Designing a minibinder against a Hymenobacter DUF86 protein

The chemical problem at this site is to cover a largely helical surface where aromatic and aliphatic side chains lie among charged ones, many of them acidic. A binder has to bury the nonpolar groups while leaving the charges either paired or in water. The target is a DUF86 domain-containing protein from Hymenobacter, and the binder is a 93-residue miniprotein. All structures and binding outcomes here are computed predictions, not measurements.

Target sequence: MKEGRIDSRQRLLHMLEAIAEVQGFVAGVSRAEFDLDHRTLFACVRGVEILGEAARHVADEIKAQYPEINWRGIVDLRNFVVHQYFAIDNEALWLVIHDHLPVLKPQLERVLQALSV

Starting binder sequence: GIVTRELEVSLSLLRDIKRVVKRNFTPEQVEIRETEETLVVRVESPKTSAVLALLLMALLAKSAREKGETPDTSALPGADEPSLFRIRARDRQ

Helix 2 of the starting binder supplies most of the contacts, running from K47 against target D76 to R65 against target D99. The end of helix 1 and the adjoining loop meet target F80 and E91, while another loop reaches target P67, E68 and R72. Each variant is made from the best design so far and compared with it.

R65E, in helix 2, makes the modelled interaction much weaker. The arginine forms a salt bridge with target D99, and with glutamate the binder has no reliable predicted placement. Reversing the charge probably turns attraction into repulsion.

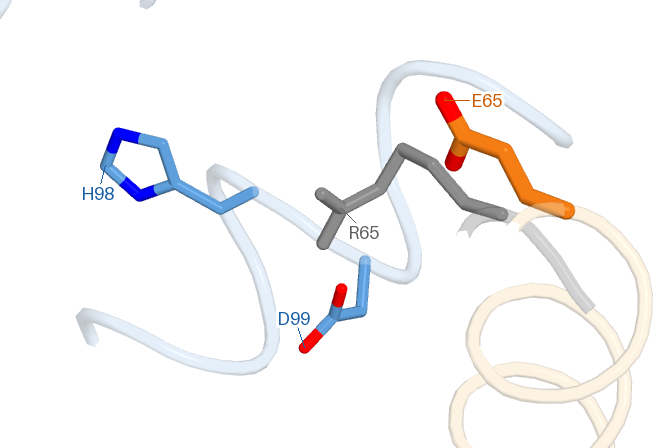
R65E beside target H98 and D99, with the old side chain in gray, the new one in orange and target residues in blue. The close-ups each come from a single predicted structure, whose polar contacts are dashed; the text follows the consensus of the predictions, so the two can differ.

P46Q, also in helix 2, leaves the modelled interaction about the same. Proline only grazes target R72, as does glutamine, so the new amide seems to find little to do. The starting design stays.

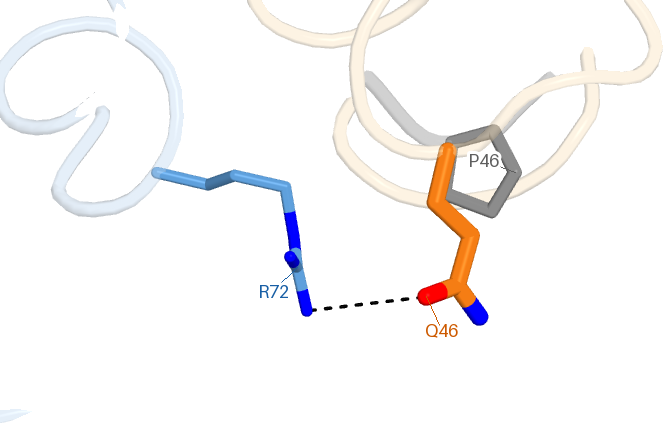
P46Q shown with target R72.

With N24L, at the end of helix 1, the modelled interaction gets much stronger. Asparagine rests against target F80, whereas leucine lies against target D89 and A92, and binder T48 now meets F80. Leucine is probably easier to bury than an amide beside the methyl group of A92. This variant becomes the best design so far, and L24 is carried forward.

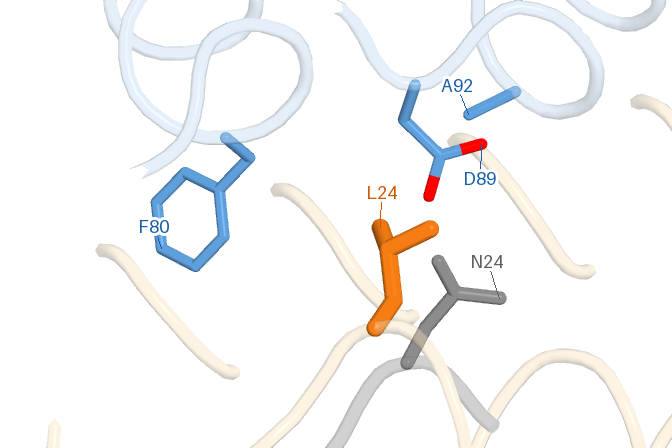
N24L with target F80, D89 and A92.

T48V, in helix 2, makes no appreciable difference to the modelled interaction. Both side chains sit against target F80, suggesting that their shared shape is enough and the hydroxyl is dispensable. Binder R23 picks up a contact with target D89 without evident benefit, and the mutation is not kept.

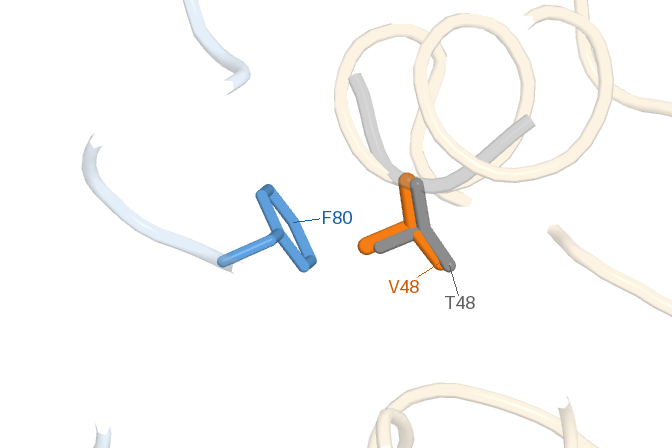
T48V next to target F80.

A50I weakens the modelled interaction greatly. This helix 2 alanine lies against target R72 and makes a backbone hydrogen bond with target N70. The isoleucine variant cannot be placed with confidence, perhaps because its branched side chain prevents so close an approach.

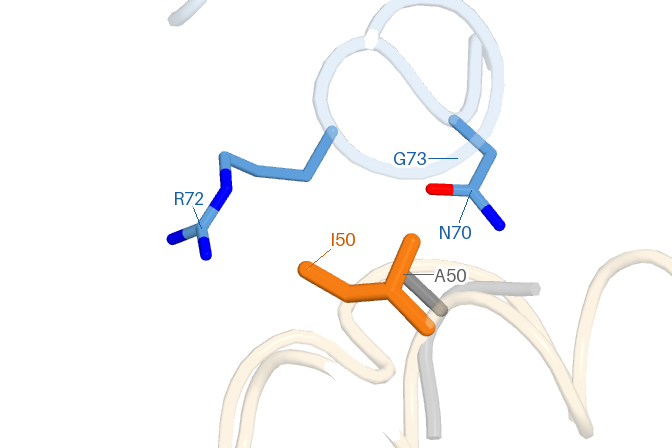
A50I with target N70, R72 and G73.

After K62V, further along helix 2, the modelled interaction is far weaker. Lysine lies against target D99, while valine yields no dependable bound arrangement. A short hydrocarbon presumably lacks both the reach and the positive charge that suit an acidic neighbour.

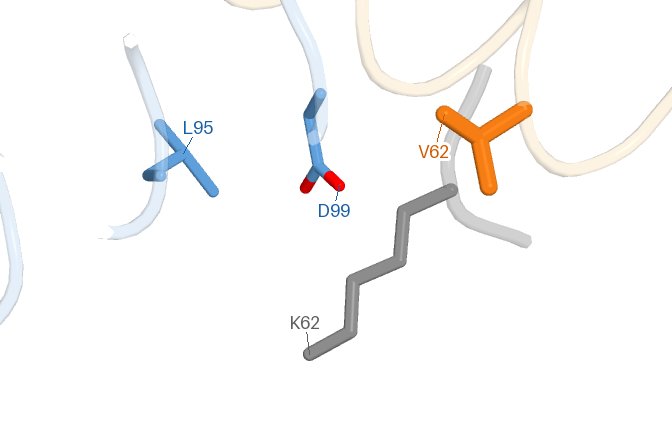
K62V alongside target L95 and D99.

L54F, in the middle of helix 2, gives a much weaker modelled interaction. Leucine nestles among target G73, I74, L77 and H100, and with phenylalanine the docking becomes uncertain. Both are hydrophobic, so the likely trouble is shape: the room left by a glycine may fit leucine but not a rigid ring.

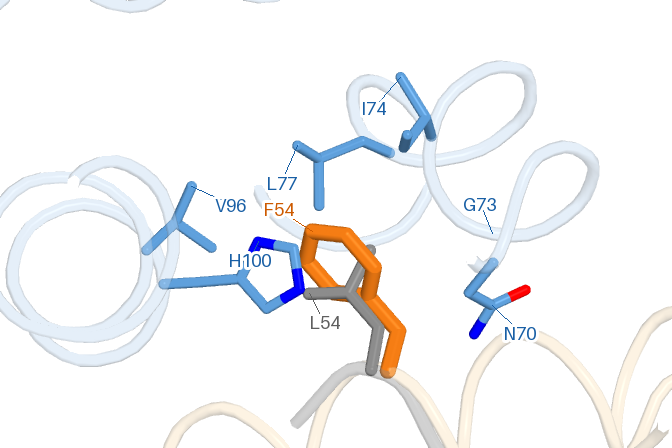
L54F among target N70, G73, I74, L77, V96 and H100.

A58P, one turn on, sharply weakens the modelled interaction. Alanine fits against target L95, D99 and H100, but no convincing complex emerges with proline. Lacking a backbone amide hydrogen, proline may distort helix 2 just where it meets the target.

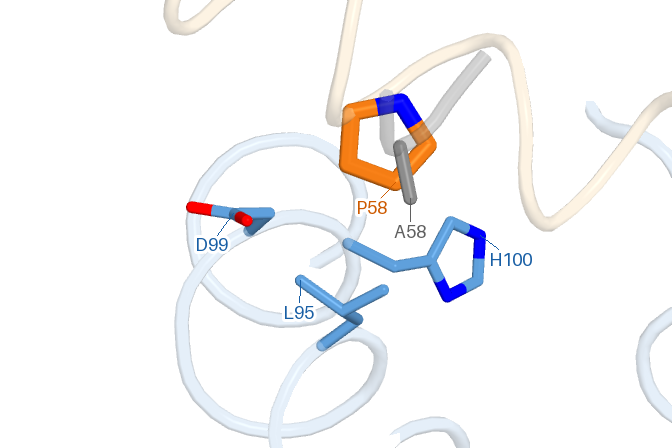
A58P with target L95, D99 and H100.

With A58N, the modelled interaction again gets much weaker. The alanine's packing against target L95, D99 and H100 gives way to an unsettled placement. Asparagine is larger, more polar and a poorer helix former, so both mutations here point to a need for a small residue that supports the helix.

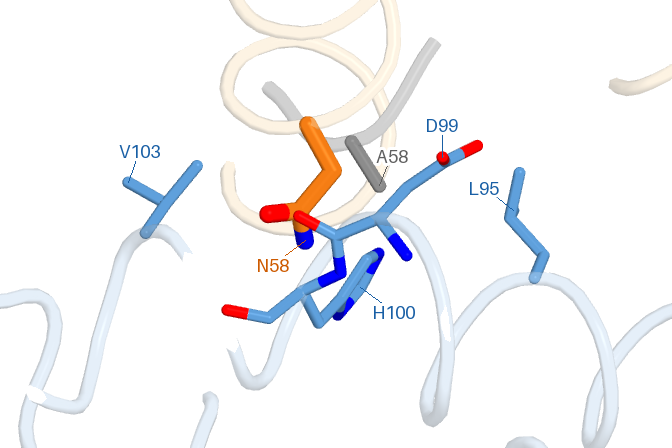
A58N with target L95, D99, H100 and V103.

A50L leaves the modelled interaction far weaker. No trustworthy arrangement replaces the one in which alanine meets target N70 and R72. Leucine forms helices readily, so bulk explains this result and the isoleucine result together better than helix preference does.

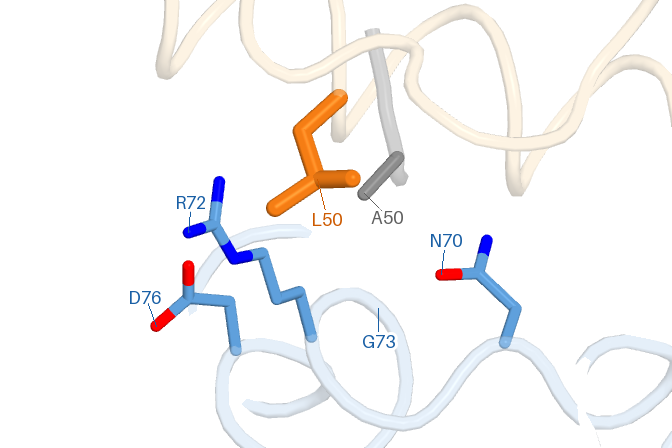
A50L near target N70, R72, G73 and D76.

R65I makes the modelled interaction much weaker. The salt bridge to target D99 disappears, and isoleucine finds no consistent partner. Binder V20, L24 and L54 gain contacts with target L95, F80 and N70 respectively, while binder T48, V51 and A58 lose theirs with target F80, D76 and L95. Since a neutral replacement suffers as well as an acidic one, the salt bridge itself appears to matter.

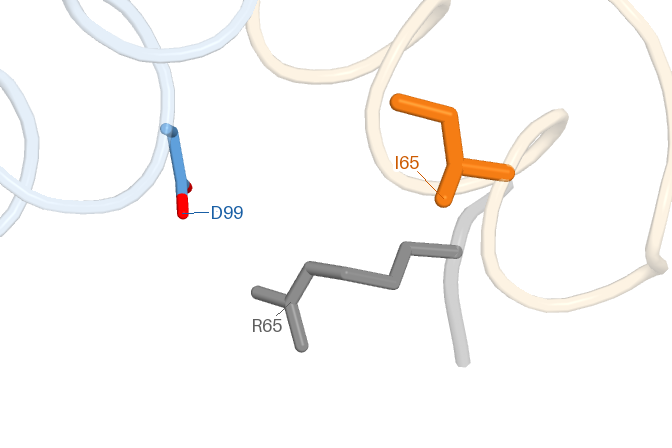
R65I shown with target D99.

L55E, in helix 2, produces a far weaker modelled interaction. In the best design so far, this leucine only brushes target L95 and V96, yet glutamate leaves the binder's position in doubt. Such light contacts hardly explain the size of the effect, though a charge may be costly beside these nonpolar residues.

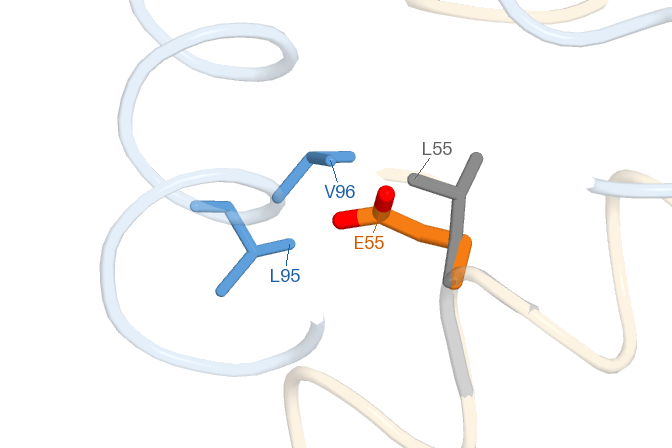
L55E, laid onto the earlier design's pose, with target L95 and V96.

With L55Q, the modelled interaction also weakens greatly. Where leucine lightly touches target L95 and V96, glutamine gives no well-defined complex. Glutamine is neutral, so charge alone cannot account for both results. The position probably needs a hydrophobic side chain, whether for the interface or for the binder's own fold.

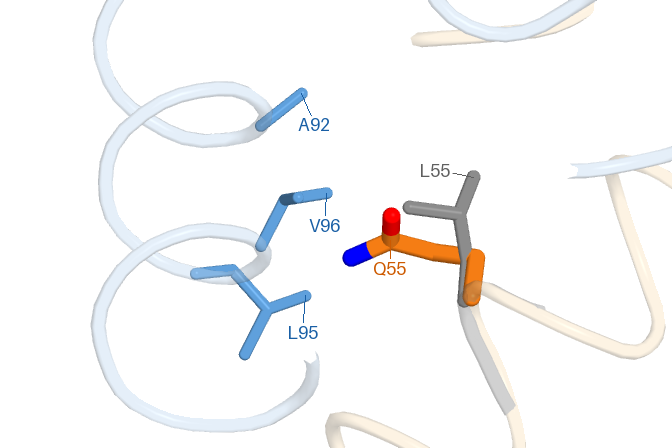
L55Q, laid onto the earlier design's pose, with target A92, L95 and V96.

L24F, back in helix 1, makes the modelled interaction much weaker. Phenylalanine keeps leucine's contacts with target D89 and A92 and adds target F80 and E91, while binder L55 also reaches F80. However, binder R23 no longer packs against E91, and binder F25 and T48 lose F80. The ring seems to gain its contacts by displacing its neighbours.

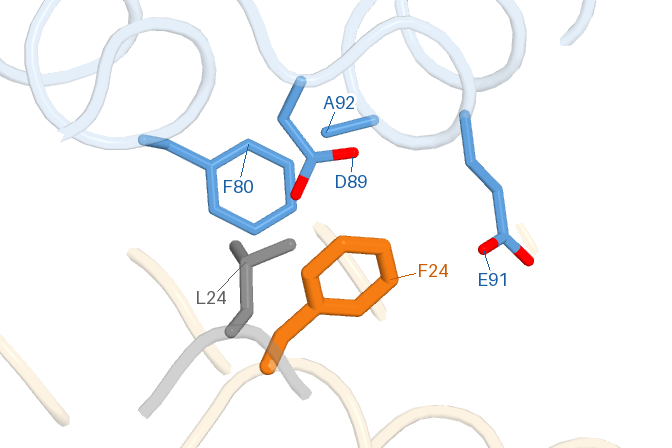
L24F among target F80, D89, E91 and A92.

P77Q, in a loop beyond helix 2, makes the modelled interaction stronger. Proline scarcely reaches target P67, whereas glutamine settles against both P67 and E68. A longer polar side chain and a freer backbone may suit this target loop. Elsewhere, binder L24 gains a backbone hydrogen bond with target Q84, and binder R23 meets target D89 while nearing the like charge of target R31. Binder T48 and L54 lose contact with target F80 and L77 respectively, so the effect may not be purely local. Q77 joins L24 in the best design so far.

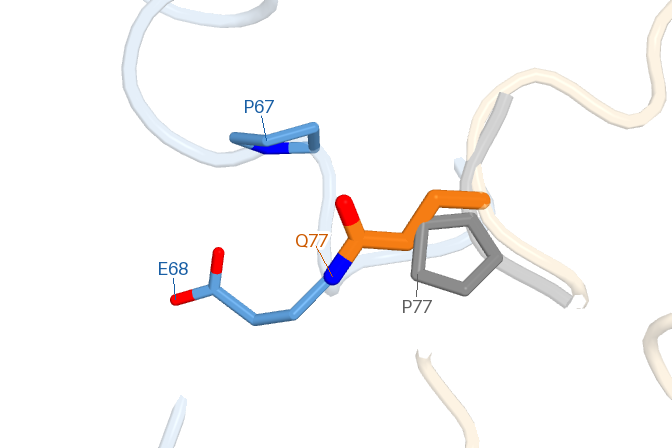
P77Q beside target P67 and E68.

With L24D, the modelled interaction becomes far weaker. Leucine at this stage lies against target E91 and A92 and has the backbone hydrogen bond with target Q84, while the aspartate variant finds no reliable seat. Aspartate removes nonpolar surface and is probably repelled by target D89 and E91.

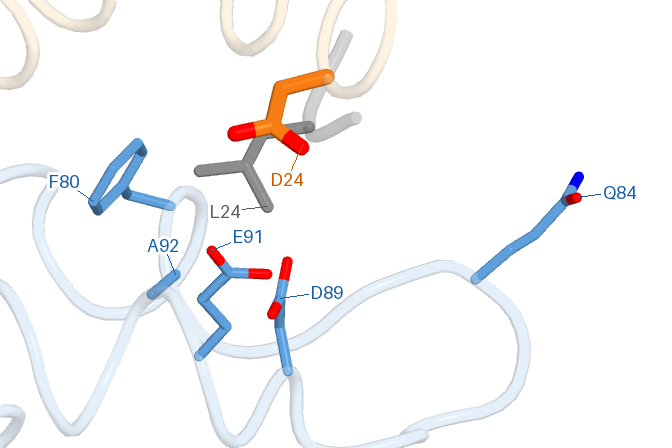
L24D with target F80, Q84, D89, E91 and A92.

The best design overall carries N24L and P77Q. Its modelled interaction is much stronger than that of the starting design, and its interface is predicted with confidence.

Final binder sequence: GIVTRELEVSLSLLRDIKRVVKRLFTPEQVEIRETEETLVVRVESPKTSAVLALLLMALLAKSAREKGETPDTSALQGADEPSLFRIRARDRQ

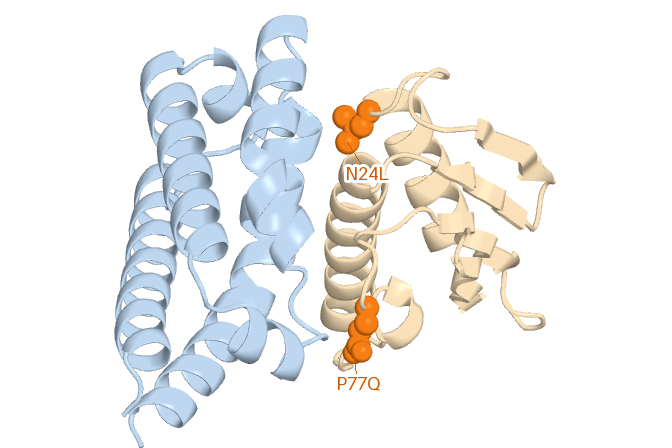
The whole final complex, with the target in pale blue, the binder in pale orange and the side chains changed by N24L and P77Q as orange spheres.

The predictions favor a binder whose helix 2 fits closely against the target. That means alanine at binder position 50, by target N70 and R72, and at 58, by target L95, D99 and H100. Between them, leucine suits position 54, against target G73, I74 and H100, and position 55, which in the final complex meets target F80, A92 and L95. Long, positive side chains are favored at binder positions 62 and 65, facing target D99.

Outside that helix, the predictions favor leucine at binder position 24, beside target A92, and glutamine over proline at 77, against target P67 and E68. Binder R19 and R23 form salt bridges with target E91 and D89 in the final model, though neither is tested by mutation, and positions 46 and 48 tolerate the replacements tried. The changes predicted to weaken binding, and so to avoid, are added bulk at 50, proline or asparagine at 58, an aromatic ring at 24 or 54, polar side chains at 24 or 55, and loss of the basic residues at 62 and 65.